Methionine was the signature residue of this site on a DUF3617 domain-containing protein from Sphingomonas, recurring across its strands, helices and loops. The binder was a 66-residue helical miniprotein.

Target: MMMRRCAAAAALCLSLAACGSKPTVDETNASVEDVSQAVREASGEEGLLRPGKWQSSVTIEKMSVPGMPPEAAERMQSAMQQPRTAEACLTEEQAKEPGANFFAGNDNCRYDHFRMKGGKIDAQMRCASGAATQVMKMAGTYSSTSYDMRMESDTTGGEAGQAMTMTMRVESRRTGDCDEKAS

Starting binder: MAFIFAYAFLFWQLPRLLIAFFKGGNKGAFKKFKKKRKKFKNDEAYDLLEDFAEEIEEVLKEYSDE

Predicted starting complex, target first:
Amino acid sequence: MMMRRCAAAAALCLSLAACGSKPTVDETNASVEDVSQAVREASGEEGLLRPGKWQSSVTIEKMSVPGMPPEAAERMQSAMQQPRTAEACLTEEQAKEPGANFFAGNDNCRYDHFRMKGGKIDAQMRCASGAATQVMKMAGTYSSTSYDMRMESDTTGGEAGQAMTMTMRVESRRTGDCDEKAS
Amino acid sequence: MAFIFAYAFLFWQLPRLLIAFFKGGNKGAFKKFKKKRKKFKNDEAYDLLEDFAEEIEEVLKEYSDE
């Protein structure tokens, strides 16, 4: 009588509890349009960020420009590292928009990868623009009411083959409903 | 997700402004950045990144003038 095997198999079928959980995106070597469509599908009808008033803090944490004199580089770094804040209303319509298509149409851009799962985003995109090549990385976390993203841009080529690196961090959270001023 | 990608797209523009400045001394590049507002529905993010662009321009002007 093999009753124990049937019971164990049924218990392992509880892996069904993982079905339909968090939205995921896992694209490699993908067009901007493909990633935009994948994000739209993962967002569903309501979107991943809750509509409302959001407050953001933005910092350029690092800026390296080849050939800049040390004094100017220090001034640039010090000025850029000062956090700046902004407040914005995320409407229900905006919450449904994928946004990843902002990069479409202007540059020859392609994602090396775009991964979104478990409330985490990890992406790398490269674009050719004129004589320069720019690689952008984005990594961070999000929930329906907050996100914390770090973006790194490495730019190479162009005239004289200069290389530039910039890093930006955005910390944002929903603080309440939008103000009525918009009408 | 539009808010997250709006910041990414605007941040994307800053290195390109620097390249345009160094490539040909394009003194209008930062003004053009300020005028690209019509693609975005997050004016606050644009204003914030514009503030960074203005400070970058200030430092570069001091460097290039000297």

All structures and outcomes were computed, with effects judged from interface scores rather than experiments. Each step mutated the best design so far and was compared with it.

## Step 1: F9→Y, R16→K

In the binder's first helix, F9 lay against target F102 and F103, while R16 formed a salt bridge with target D107 and a hydrogen bond with S129. The variant ranked better, and both mutations were kept. Y9 preserved the aromatic packing and added a hydrogen bond to target N106, a possible source of the gain. K16 held the salt bridge but released S129.

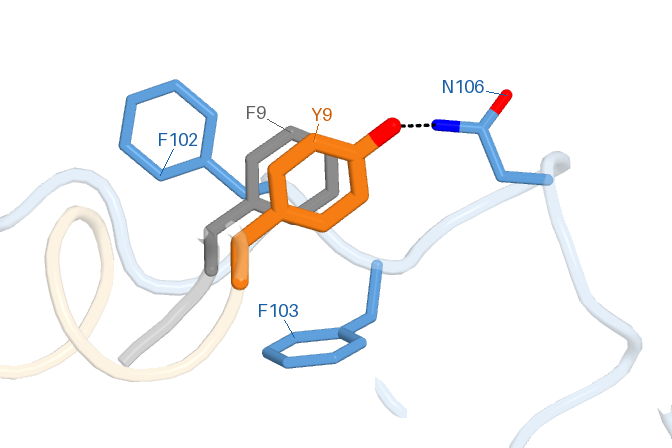
F9→Y beside target F102, F103 and N106, with the old side chain gray, the new one orange and target residues blue. Only one of the repeated predictions is pictured each time, with dashes for its possible hydrogen bonds; some don't hold up in repeat predictions, and the text doesn't count them.

## Step 2: M1→L, N42→D, L48→I

Binder M1 touched target L48 and P98, loop residue N42 had no stable partner, and binder L48, in the third helix, covered target V58 and R84 through A86. The ranking was essentially unchanged, and nothing was adopted. L1 reached target L49 and M116, D42 stayed free, and I48 lost T85. These conservative swaps appeared tolerable together.

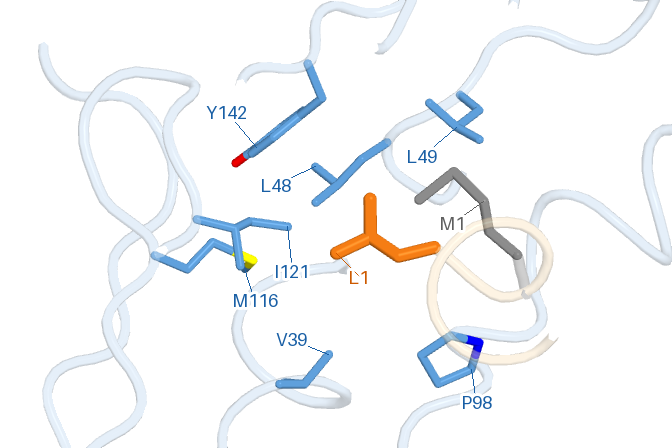
M1→L near target L48, L49, P98 and M116, with the old binder overlaid on the new pose.

## Step 3: M1→L, Y7→H

The same N-terminal mutation accompanied a change at binder Y7, which hydrogen-bonded to target S56 and packed against V58 and V170. This pair was inferior by the score. H7 bonded to target Y147 but left S56 and V58. Since L1 had seemed harmless in step 2, the smaller, more polar histidine was the likelier cause.

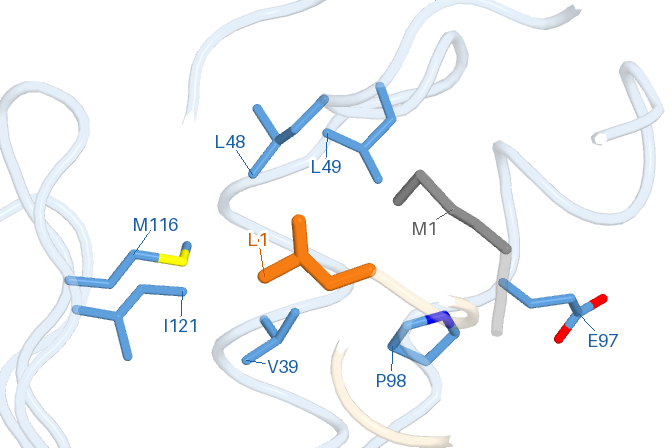
M1→L among target V39, L48, L49 and M116, with the old binder overlaid on the new pose.

## Step 4: I56→V, V59→A

On the binder's third helix, I56 met target M63, M76 and M80, and V59 met A72, R75 and M76. The variant was predicted to bind worse. V56 retained only M76 and A59 only R75, suggesting that the shorter side chains underfilled this methionine-rich surface.

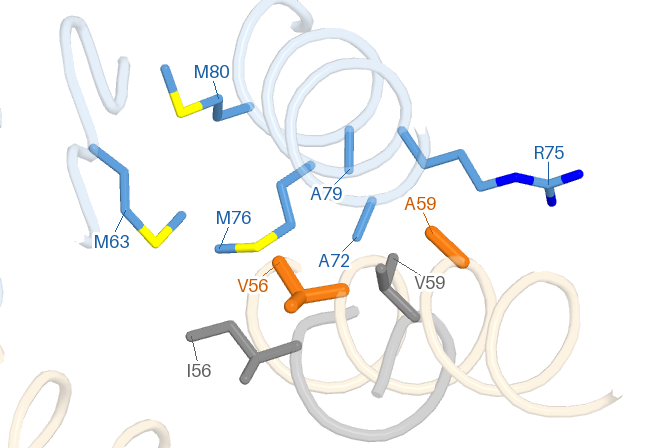
I56→V and V59→A facing target M63, R75, M76 and M80.

## Step 5: F11→I, L49→M

Binder F11 spread across target strand residues M136, M151, S153 and M166 through M168, and binder L49 also touched M168. The result ranked worse. I11 reached only M151, M166 and M168, while M49 found no lasting partner. Losing the broad ring probably mattered, though either mutation could have contributed.

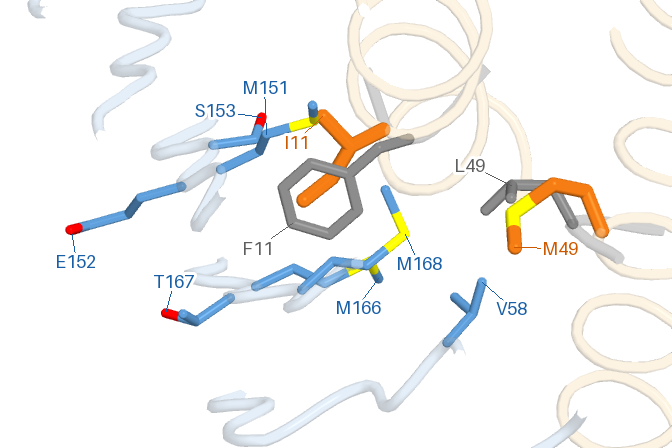
F11→I and L49→M near target M151, S153, M166 and M168.

## Step 6: L14→E, F52→S

Binder L14 rested on target M166, and F52 sat among target V58, T59, I60, M80 and R84. The variant was expected to be a far weaker binder. It could not be placed reliably on the target, so its contacts were unknown. Putting polar groups at these hydrophobic positions plausibly undermined both contacting helices.

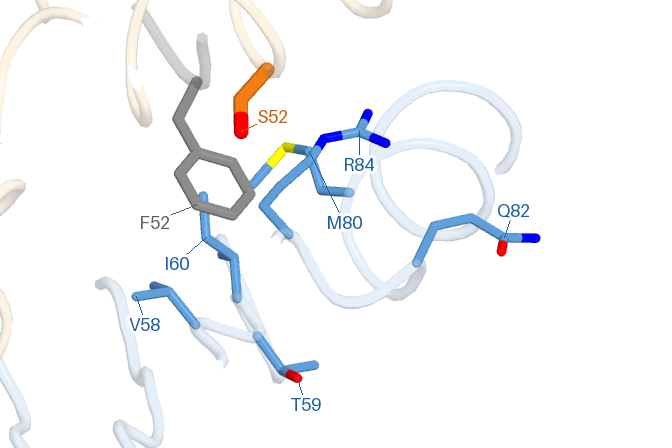
F52→S with target V58, I60, M80 and R84.

## Step 7: L14→E, F22→Y

Binder L14, the partner of target M166, was changed again, now with F22, which touched target V65. This design ranked far worse. Its pose was also too uncertain to interpret. The shared glutamate was the main suspect, since burying a charge against methionine is costly, but it was never tested alone.

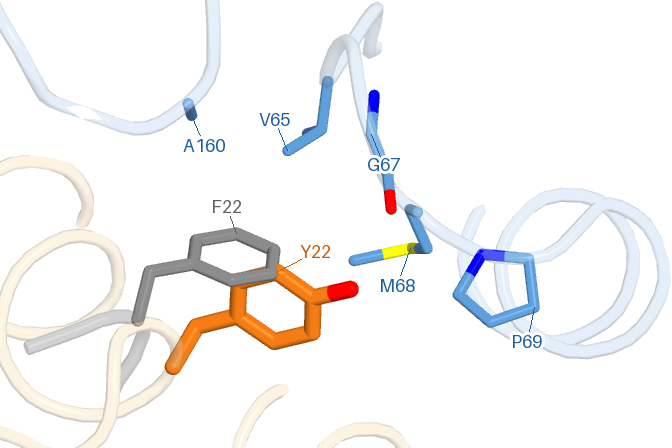
F22→Y near target V65, G67 and M68, with the variant overlaid on the earlier design's pose.

## Step 8: A8→V, Y9→W

Binder A8 fitted against target F103 and M151, while Y9 engaged F102, F103 and N106. By the score, the pair was far inferior. V8 added target M136 and M138, but W9 held only F102. Extra bulk may have crowded a snug part of the interface.

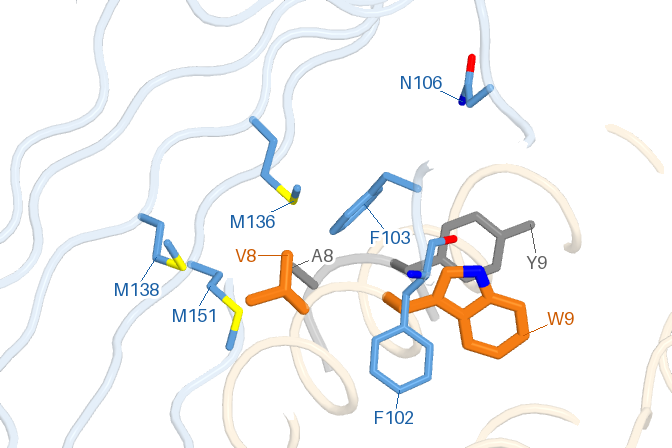
A8→V and Y9→W amid target F102, F103, M136 and M151.

## Step 9: Q13→Y, L18→G, Y63→F

Binder Q13 had no consistent contact, L18 packed against target M63 and M164, and Y63 touched target A72. Predicted binding was much worse. Y13 remained unengaged, F63 added target E71 and R75, and G18 lost both methionines. Glycine, which removes packing and tends to destabilize helices, was the most plausible cause.

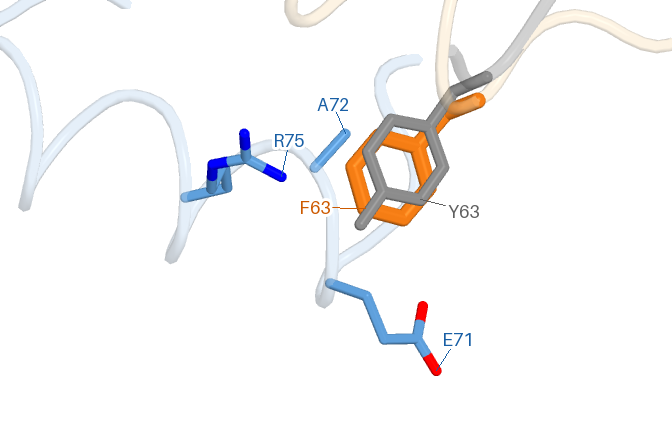
Y63→F beside target E71, A72 and R75.

## Step 10: W12→S, L18→V, V59→I

Binder W12 contacted target F103, C127, Q134 and M136. L18 lay on target M63 and M164, and V59 on A72, R75 and M76. The combination was superior by the score and became the best design so far. S12 retained M136 and a backbone hydrogen bond to Q134, V18 added V65, and I59 kept R75 and M76. The tryptophan was evidently dispensable here, but the contacts did not clearly explain the gain.

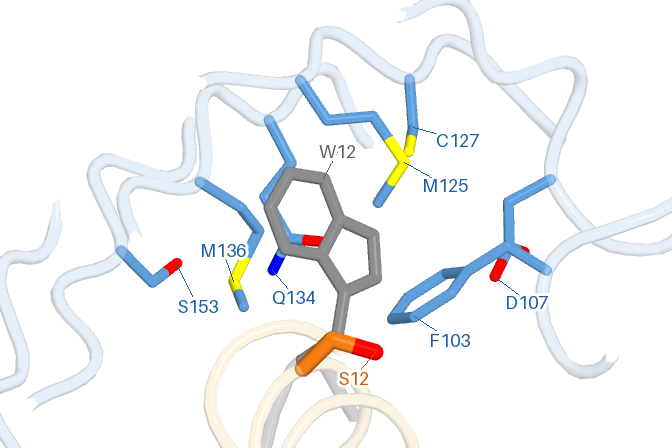
W12→S near target F103, C127, Q134 and M136.

## Step 11: F5→W, F11→V

Binder F5 nestled against target G99, A100, F102, F114 and M138, while F11 covered the strand methionines. A weaker binder was expected from this pair. W5 gained a hydrogen bond to the target's P98 backbone but lost A100, and V11 lost M136, M166 and T167. As in step 5, a smaller residue 11 seemed to leave hydrophobic surface uncovered.

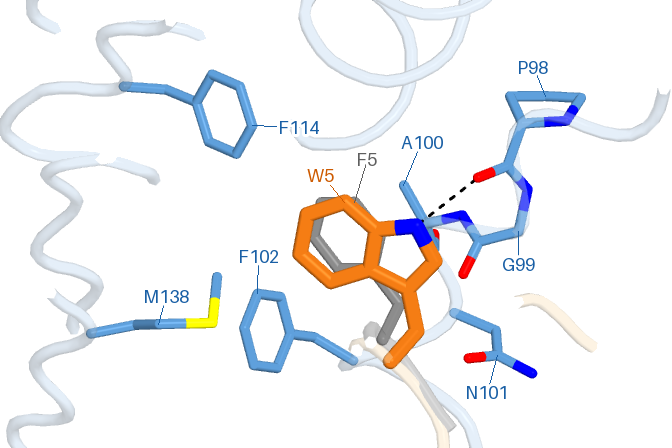
F5→W among target P98, G99, F102 and F114.

## Step 12: A2→S, F52→Y

Binder A2 only grazed the target around E97 and P98, whereas F52 packed into the patch around target I60 and M80. The variant ranked worse. S2 stayed peripheral, and Y52 hydrogen-bonded to the target's V58 backbone but lost T59. The bond may not have repaid the cost of burying a hydroxyl.

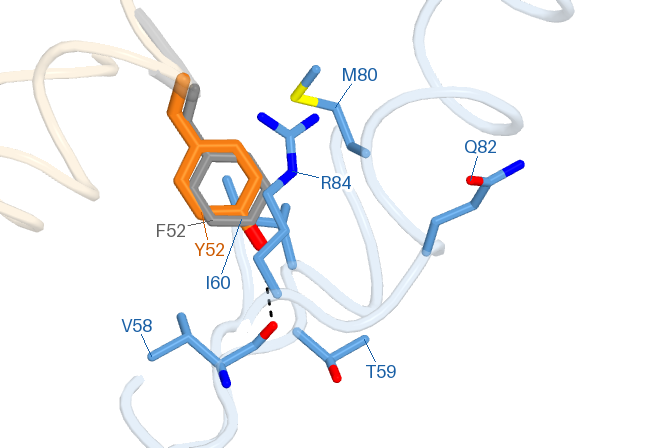
F52→Y against target V58, T59, I60 and M80.

## Step 13: Y9→L, P15→L

Binder Y9 now touched only target F102 and F103, and P15 sat against target T155, M164 and M166. The design was predicted to bind far worse. L9 kept both phenylalanines, while L15 traded T155 and M164 for Q134. Losing either the aromatic ring or proline's compact shape could have spoiled the fit.

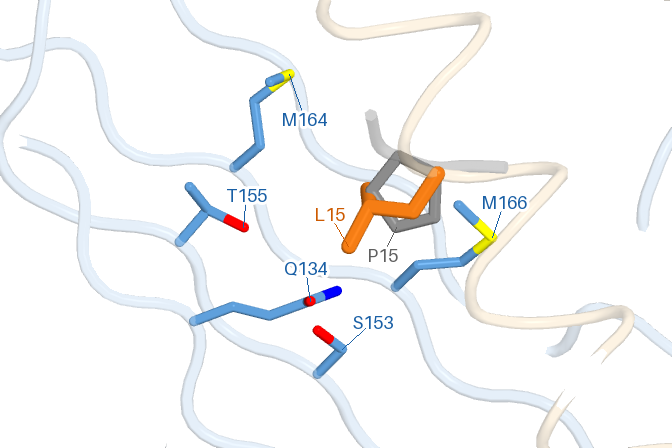
P15→L near target Q134, T155, M164 and M166.

## Step 14: F3→W, F40→Y

Near the start of the first helix, binder F3 lay on target A88, C89 and L90, while loop residue F40 touched target F102. This variant was expected to be a stronger binder, and both mutations were carried forward. W3 kept those partners and added target W54, while Y40 stayed on F102. The larger indole probably filled its site more fully, although its effect was not isolated.

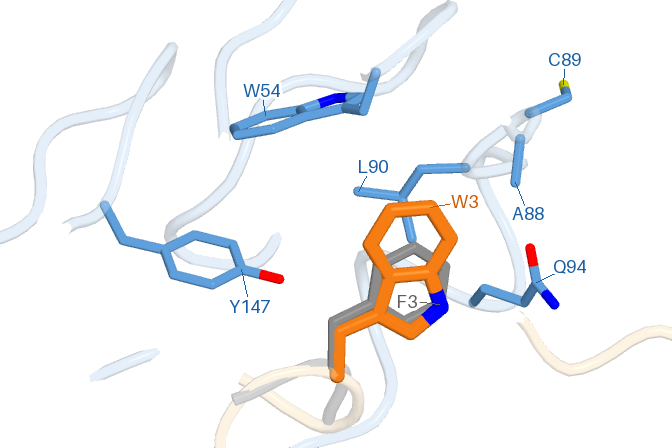
F3→W beside target W54, A88, C89 and L90.

## Step 15: Y7→H, F11→L

Binder Y7, no longer bonded to target S56, packed against V58, M151, M168 and V170, next to F11 on the target's strands. The pair ranked far worse. H7 held only V170, whereas L11 preserved most of the old contacts. Shrinking neighboring aromatics together likely loosened the hydrophobic center of the interface.

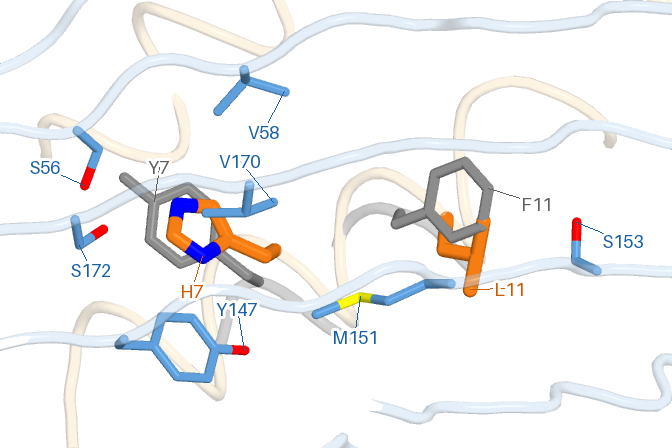
Y7→H and F11→L over target V58, M151, S153 and V170.

## Step 16: I4→H, L48→Y

Binder I4 touched target Y147, and binder L48 lay across target V58 and R84 through A86. The outcome was inferior by the score. H4 moved to target F114 and M138, and Y48 hydrogen-bonded to the backbone of target S56 and A86. Binder W3 lost target A88 and C89, hinting that the new rings disturbed nearby packing.

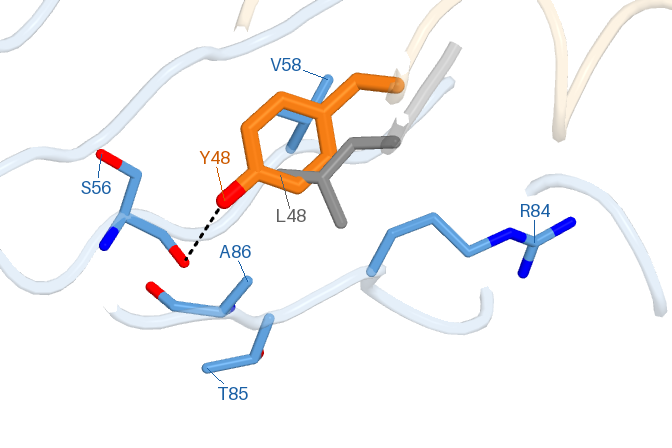
L48→Y alongside target S56, V58, R84 and A86.

## Step 17: F5→E, Y7→V, F11→Y

Binder F5 occupied the patch around target F102 and F114, while Y7 and F11 shared target M151 and M168. Binding was predicted to be worse. The pose shifted, E5 made no persistent contact, V7 lost V58 and M168, and Y11 lost M166, among others. Added polarity and reduced bulk both seemed ill-suited to this oily surface.

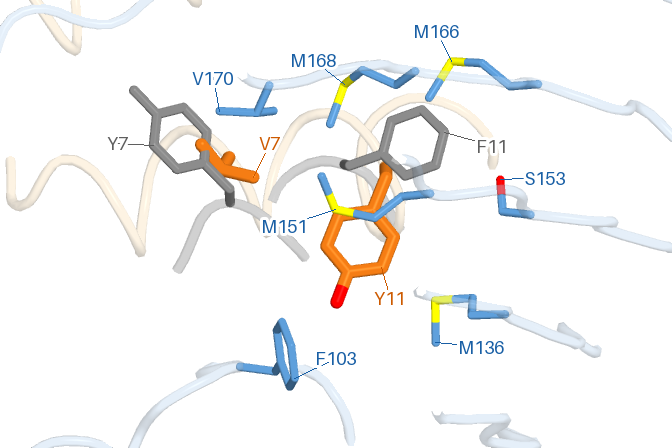
Y7→V and F11→Y near target M136, M151, M168 and V170.

## Step 18: Y7→H, P15→S, L48→I

Binder Y7 packed on the strands at target V58, M151, M168 and V170, P15 on T155, M164 and M166, and binder L48 around target A86. The variant ranked worse. H7 lost V58 and M168, S15 exchanged its packing for hydrogen bonds to target Q134 and S153, and I48 added S56. Given step 2, lost packing at positions 7 and 15 was the likelier explanation.

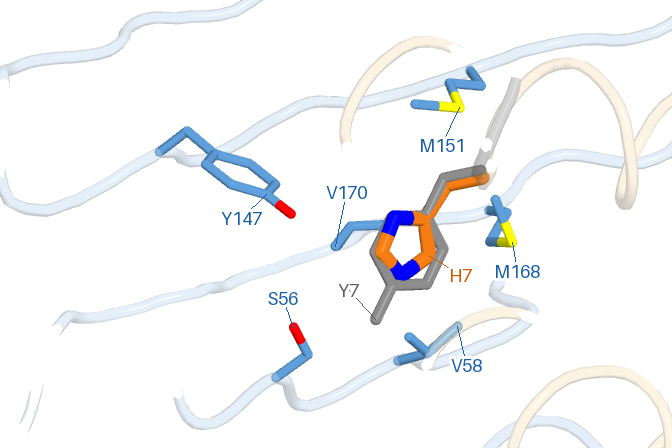
Y7→H near target V58, M151, M168 and V170.

## What the predictions favored

The best design overall came from step 14 and ranked far better than the start, with a confidently predicted interface. It carried F3→W, F9→Y, W12→S, R16→K, L18→V, F40→Y and V59→I.

Final binder: MAWIFAYAYLFSQLPKLVIAFFKGGNKGAFKKFKKKRKKYKNDEAYDLLEDFAEEIEEILKEYSDE

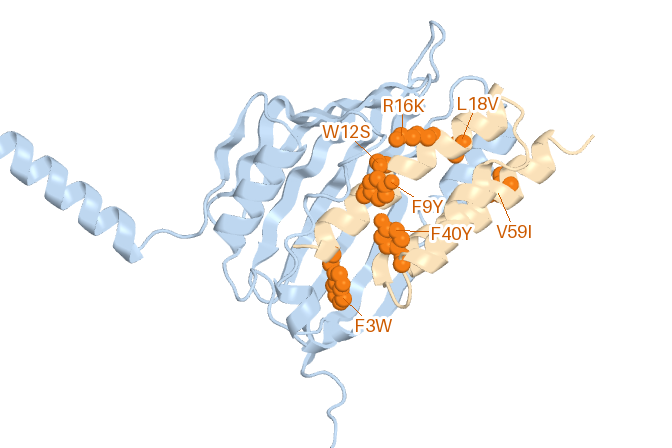
The final complex, with the target pale blue, the binder pale orange and side chains differing from the start as orange spheres.

No mutation was tested alone, so individual preferences remained inferences. The predictions favored an aromatic face on the binder's first helix: W3 by target W54, F5 and Y9 around target F102, and Y7 and F11 over the methionine-rich strands. Between and beyond these rings, they favored small residues at binder positions 8 and 12, proline at 15 and aliphatic side chains at 4, 14 and 18.

On the third helix, they favored binder L48 and F52 against target V58, and isoleucines at 56 and 59 against target M76. Charges suited the rim, where binder K16 paired with target D107, D51 and E55 with R84, and E62 with R75.

The predictions disfavored designs with acidic residues at binder positions 5 or 14, glycine at 18, smaller side chains at 7, 11, 52 or 56, or added bulk at 8 and 9. New hydrogen bonds generally did not compensate for lost hydrophobic packing.